Substitutions in a nanobody designed against RodA

The target was the rod shape-determining protein RodA from Neisseria.

Target sequence: MKITENHIDEATSFFSSSQGILHIGEQTYSEPICWQDGKVSIIPQTTIEELNEQIFISAIETAENRPEVIIIGTGAKQKFLHPKIAAALSAYGIGFECMNTASACRTLVLLQGEGRNTWAWLWP

Starting nanobody, numbered sequentially along the chain: QVQLVESGGGLVQAGGSLRLSCTASGRTSSLLTMAWFRQAPGKEREFLATVYWDDGTTYYMDSVKGRFTISRDKGKNTVYLQMDSLKPEDTAVYYCTARFRDDPSKKYWGQGTQVTVSS

Every structure and outcome described here came from computation, and none was measured.

The first variant made the substitution Thr50Ala in the nanobody's CDR2, where the threonine only grazed the target's Ile57 and Glu61. It was predicted to bind more loosely than the starting design, which remained the baseline. No reliable bound structure emerged, and the threonine's faint contacts did not explain the loss.

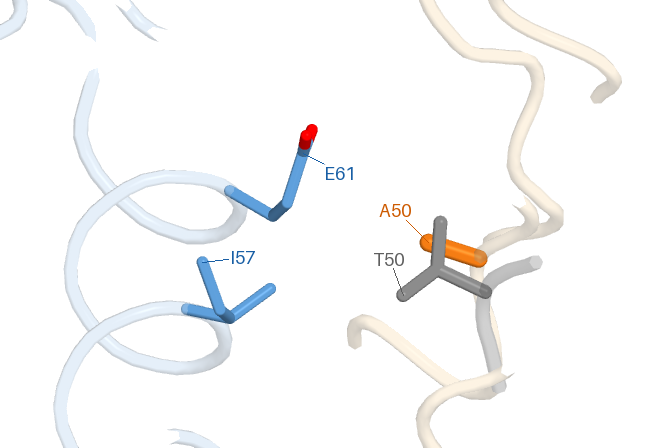
Thr50Ala, with the old side chain in gray, the new one in orange, and the target's Ile57 and Glu61 in blue. Each close-up shows one of several predicted models, with close polar atoms joined by dashes; the description keeps to bonds found in a majority of the models.

Tyr59Lys replaced a CDR2 tyrosine that lay against the target's Glu53, Gln54 and Ile57. The prediction left the baseline as by far the better binder. The variant could not be placed on RodA with confidence. A lysine might seem a natural partner for Glu53, but burying its charge beside Ile57 may have cost more than any attraction repaid.

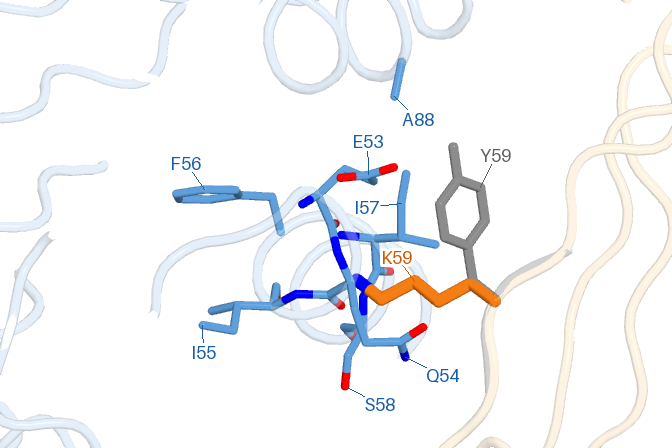
Tyr59Lys overlaid on the baseline's pose, with target residues Glu53 through Ser58 and Ala88.

Leu32Tyr in CDR1 came together with Tyr52Asn in CDR2. The leucine had touched the target's Ala91, while the tyrosine had covered Ala88, Ala91 and Tyr92 and hydrogen-bonded to the backbone of Ala88. Predicted affinity declined, and the pair was dropped. The bound arrangement was uncertain. A small polar asparagine could have been a poor cover for this nonpolar patch, or the new tyrosine could have crowded it.

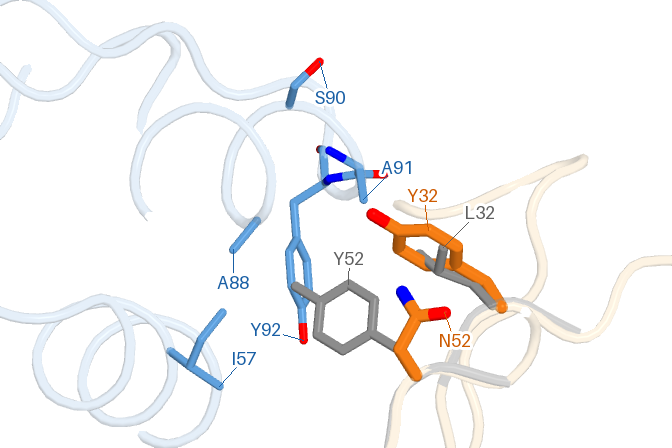
Leu32Tyr and Tyr52Asn overlaid on the baseline's pose, near the target's Ala88, Ala91 and Tyr92.

Leu32Ser and Thr33Val changed neighboring CDR1 residues. The leucine had rested on the target's Ala91, and the threonine had only brushed Glu61 and Tyr92. The modelled interaction with RodA was greatly strengthened, and this variant became the baseline.

Ser32 hydrogen-bonded to the backbone of the target's Ala91, and Val33 settled against its Tyr92. Elsewhere, the nanobody's Tyr52 reached RodA's Ile57, its Tyr59 hydrogen-bonded to RodA's Glu53, and its Arg99 drew close to RodA's similarly charged Arg66. Valine has roughly threonine's shape with a methyl in place of the hydroxyl, which plausibly suited the aromatic ring, although the gain belonged to the pair.

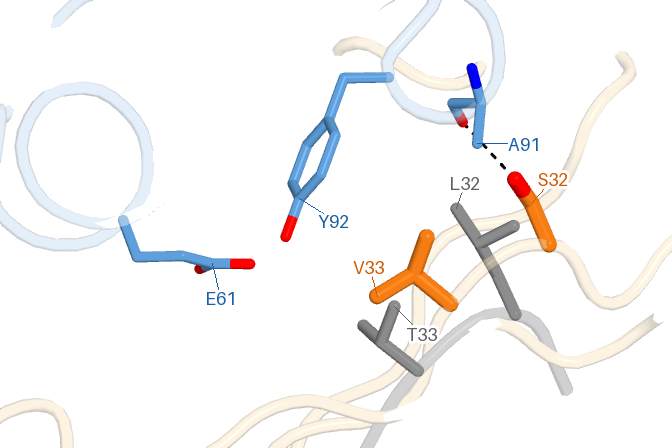
Leu32Ser and Thr33Val beside the target's Glu61, Ala91 and Tyr92.

Next, Tyr59Ser was combined with Pro104Ala in CDR3. The tyrosine had lain across the target's Glu53, Gln54 and Ile57, with a hydrogen bond to Glu53, and the proline had leaned on its Tyr92 and Gly93. Computed against the baseline, binding was about flat, and neither substitution was kept.

Ser59 still touched and hydrogen-bonded to the target's Glu53, and the backbone of Ala104 bonded to its Arg66. The nanobody's Thr50 gained contact with RodA's Ile57, while its Tyr52 lost the hydrogen bond to Ala88. The gains and losses may have cancelled.

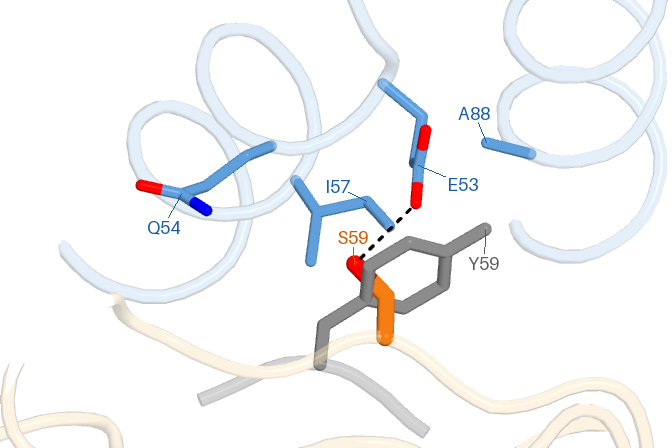
Tyr59Ser with the target's Glu53, Gln54, Ile57 and Ala88.

Tyr52Gln was paired with Arg99Tyr in CDR3. Tyr52 had contacted the target's Ile57, Ala88 and Ala91, with its hydrogen bond to the Ala88 backbone. Arg99 had formed a salt bridge with the target's Glu61, touched Tyr92 and sat near Arg66. The predicted outlook for binding was neutral, so the baseline stood.

Gln52 made only glancing contact, while Tyr99 lay against the target's Tyr92. The nanobody also lost the hydrogen bond from Tyr59 and some packing from Pro104 and Ser105. Relief of the repulsion from RodA's Arg66 perhaps offset these losses.

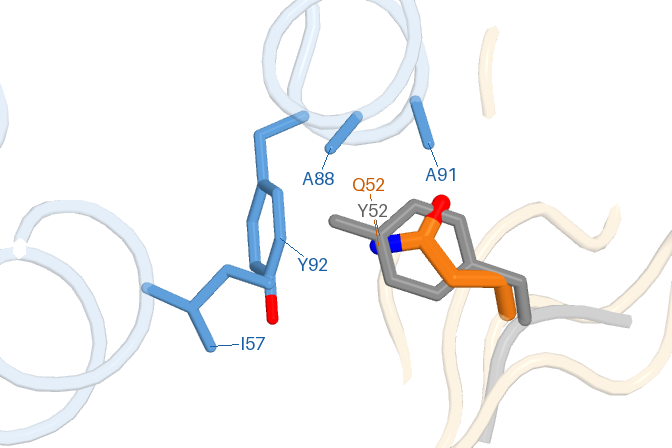
Tyr52Gln among the target's Ile57, Ala88, Ala91 and Tyr92.

Tyr52Ile changed the same CDR2 tyrosine alone, removing the ring that met the target's Ile57, Ala88 and Ala91, along with its hydrogen bond. The variant was predicted to be a tighter binder and became the new baseline. Ile52 made steady contact with just the target's Ala91, so the contacts did not account for the gain. A compact hydrophobic side chain may simply have fitted more easily against this helix.

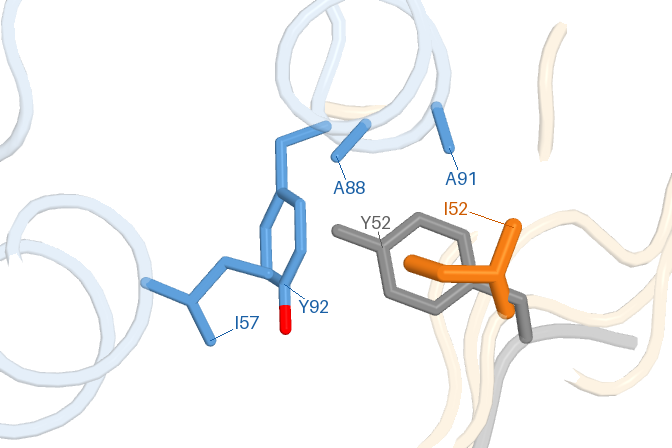
Tyr52Ile with the target's Ile57, Ala88, Ala91 and Tyr92.

Val33Asp and Ser105Phe altered the CDR1 valine, now nestled against the target's Ala91 and Tyr92, and a CDR3 serine that touched its Arg66. With these substitutions, the variant was expected to fall far short of the baseline, and it was set aside. The prediction gave no dependable complex. A carboxylate forced into a nonpolar contact was a likely cause, though this variant alone could not separate the two changes.

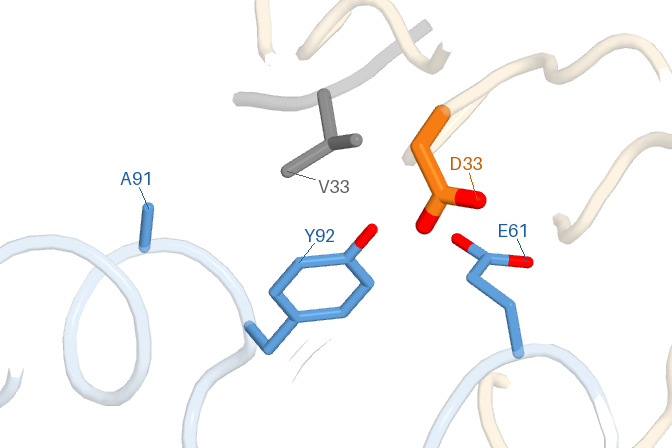
Val33Asp near the target's Glu61, Ala91 and Tyr92.

Thr50Val and Ile52Asn both fell in CDR2. In this baseline the threonine hydrogen-bonded to the target's Tyr92, and the isoleucine sat against its Ala91. Predicted affinity fell sharply, and the baseline was retained. Val50 only skimmed the target's Ile57, Glu61 and Tyr92, and Asn52 scarcely reached its Ala91. The pair gave up both hydrogen bonding and hydrophobic packing, and either loss could have been responsible.

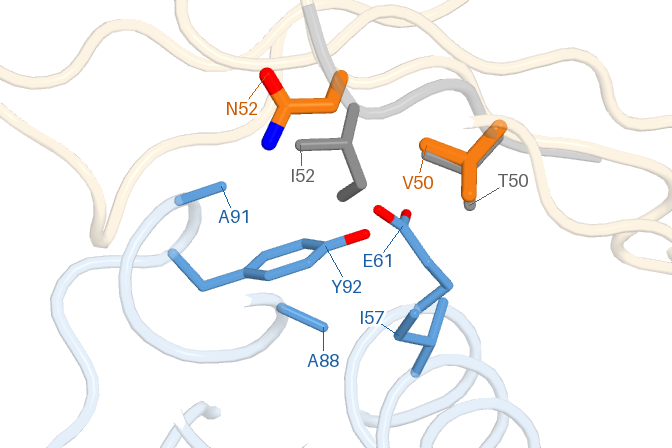
Thr50Val and Ile52Asn with the target's Ile57, Glu61, Ala88, Ala91 and Tyr92.

Asp55Ser replaced a CDR2 aspartate that had no consistent contact with RodA. The modelled interaction was preserved, and the substitution was not carried forward. The serine found no steady partner either, although the backbone of the nanobody's Pro104 gained a hydrogen bond to the target's Arg66. Position 55 appeared to contribute little.

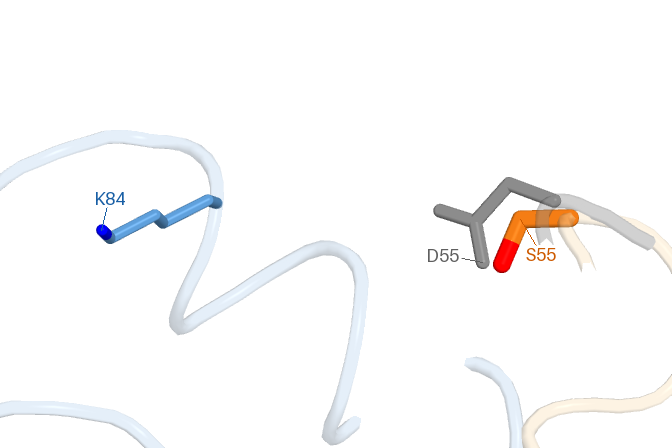
Asp55Ser and the target's Lys84.

Ser105Phe was then paired with Lys107Arg, also in CDR3. The serine had touched the target's Arg66, and the lysine had formed a salt bridge with its Glu61. The computed comparison came out about level, leaving the baseline unchanged. Phe105 stayed against RodA's Arg66, while Arg107 kept the salt bridge and added a hydrogen bond to the Glu61 backbone. Either positive side chain seemed able to do the job.

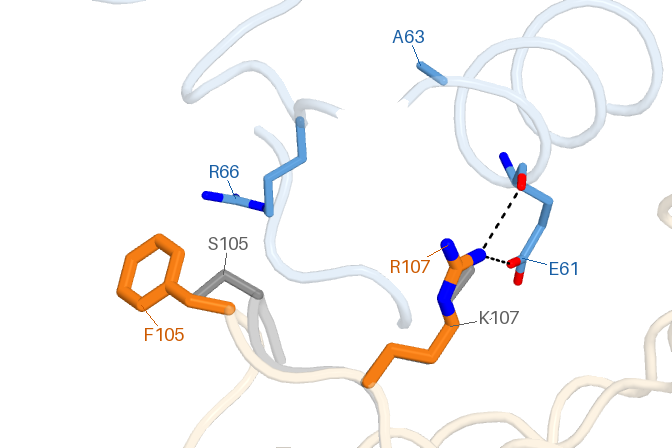
Ser105Phe and Lys107Arg beside the target's Glu61, Ala63 and Arg66.

Val33Ser put a small polar residue in place of the CDR1 valine that contacted the target's Ala91 and Tyr92. The predicted outlook for binding was strongly negative, and the valine stayed. Ser33 retained only a faint touch on RodA's Tyr92. Since nothing else was substituted, this was good evidence that the position needed valine's nonpolar bulk.

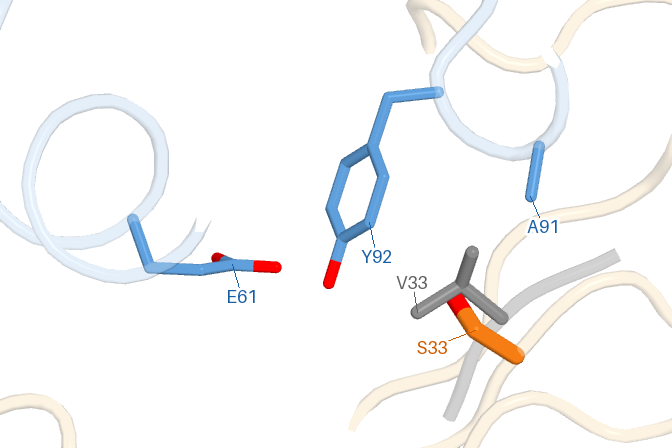
Val33Ser with the target's Glu61, Ala91 and Tyr92.

Ser32Asp replaced the CDR1 serine that hydrogen-bonded to the backbone of the target's Ala91. The variant was predicted to bind less tightly than the baseline and was discarded.

Asp32 formed a salt bridge with the target's Arg66 instead. The nanobody's Ile52 gained contact with RodA's Tyr92, and its Asp62 hydrogen-bonded to RodA's Gln54. However, the target's Ala91 lost its contact with Val33, its Glu53 lost the hydrogen bond from Tyr59, and its Glu61 lost the salt bridge from Arg99. The new charge pair may have pulled the nanobody out of a better arrangement.

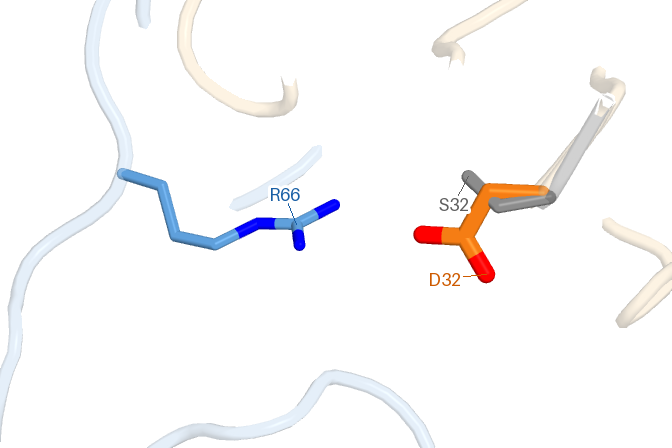
Ser32Asp and the target's Arg66, with the baseline nanobody overlaid on the variant's pose.

Ser32Gln swapped the same serine, bonded to the target's Ala91 backbone, for a longer neutral residue. This variant was expected to roughly match the baseline, and the serine was kept. Gln32 hydrogen-bonded to the backbones of the target's Ala91 and Tyr92 and leaned on Tyr92. Other contacts shifted, including the same losses at the nanobody's Val33 and Tyr59 seen with aspartate, but its Arg99 salt bridge survived. That bridge and the backbone bonding may explain why glutamine was tolerated.

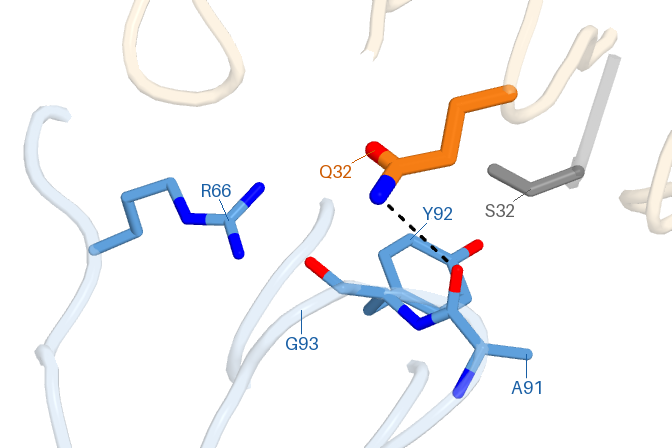
Ser32Gln among the target's Arg66, Ala91, Tyr92 and Gly93.

Ser105Phe was also tried alone, at the CDR3 position touching the target's Arg66. Predicted affinity held steady, and the baseline stayed as it was. Phe105 met the same arginine, apparently gaining nothing from its extra surface. This tolerance pointed to Val33Asp as the damaging half of the earlier pair.

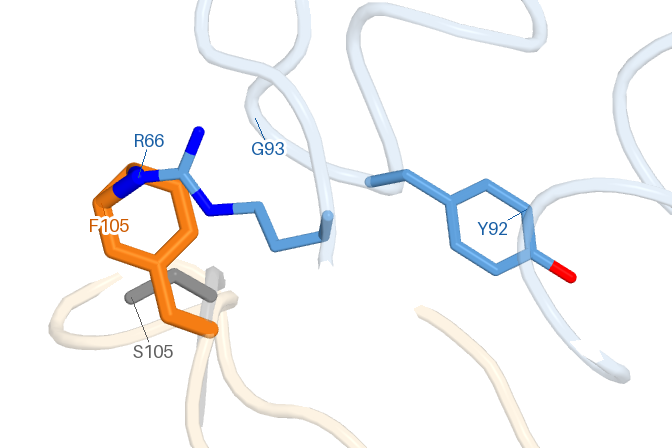
Ser105Phe near the target's Arg66, Tyr92 and Gly93.

Tyr59Val shortened the CDR2 side chain that lay over the target's Glu53, Gln54 and Ile57 and hydrogen-bonded to Glu53. The modelled interaction was strengthened, and the variant became the baseline.

Val59 covered the same residues without the hydrogen bond. The nanobody's Ser32 now pressed against RodA's Ala91 and its Ile52 reached Ala88 and Tyr92, while its framework Phe47 lost contact with Ile57. A smaller nonpolar residue may have let the loops seat more closely, preserving packing that serine had partly lost and avoiding lysine's charge.

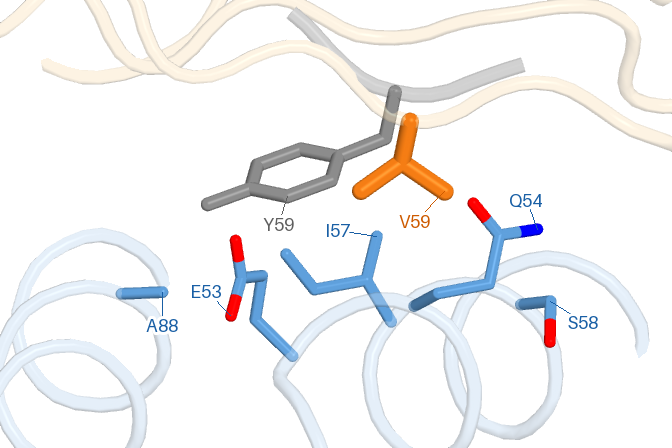
Tyr59Val with the target's Glu53, Gln54, Ile57, Ser58 and Ala88.

Val33Phe placed an aromatic ring where the CDR1 valine met the target's Ala91 and Tyr92. Computed against the baseline, the change was strongly negative for binding and was not kept. No trustworthy bound structure was obtained. The ring was probably too large, which suggested that size mattered here as well as hydrophobicity.

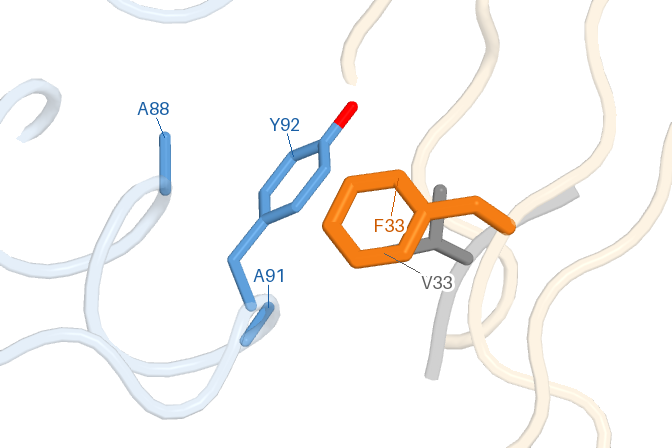
Val33Phe beside the target's Ala88, Ala91 and Tyr92.

The best design overall carried Leu32Ser, Thr33Val, Tyr52Ile and Tyr59Val. It was predicted to bind far better than the starting nanobody, and its interface was modelled with confidence.

Final sequence: QVQLVESGGGLVQAGGSLRLSCTASGRTSSLSVMAWFRQAPGKEREFLATVIWDDGTTVYMDSVKGRFTISRDKGKNTVYLQMDSLKPEDTAVYYCTARFRDDPSKKYWGQGTQVTVSS

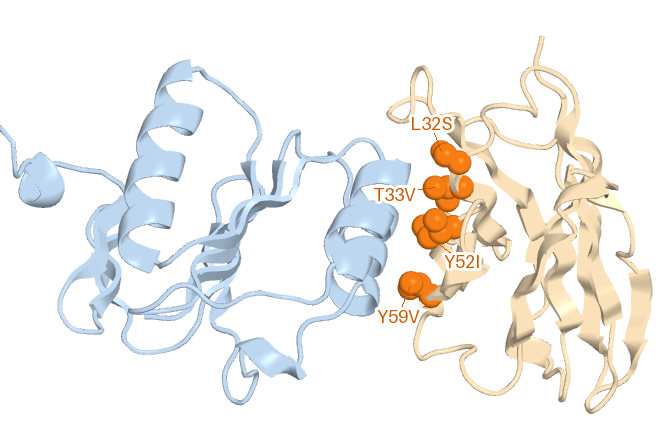
The whole final complex, with RodA in pale blue, the nanobody in pale orange, and the side chains that differ from the start as orange spheres.

Taken together, the predictions favored compact nonpolar side chains against RodA's helices: the nanobody's Val33 and Ile52 on the target patch formed by Ala88, Ala91 and Tyr92, and its Val59 on the target's Glu53, Gln54 and Ile57. Beside these, they favored a neutral hydrogen-bond donor at nanobody position 32, serine or glutamine, for the backbone of RodA's Ala91. They also favored keeping Thr50, which bonded to the target's Tyr92, since both variants that replaced it lost ground.

The target's Glu61 was held by the nanobody's framework Phe37 and Phe47 and by salt bridges from Arg99 and Lys107. In paired substitutions, position 107 accepted arginine and position 99 accepted tyrosine. The changes at nanobody positions 55 and 105 made little predicted difference.

The predictions argued against lysine at nanobody position 59 and aspartate at 32, even with opposite charges nearby on the target. Asparagine at 52 was suspect, though never tested alone. Above all, they favored valine at position 33, where the variants bearing a smaller polar, a charged or a bulky aromatic side chain all fared far worse.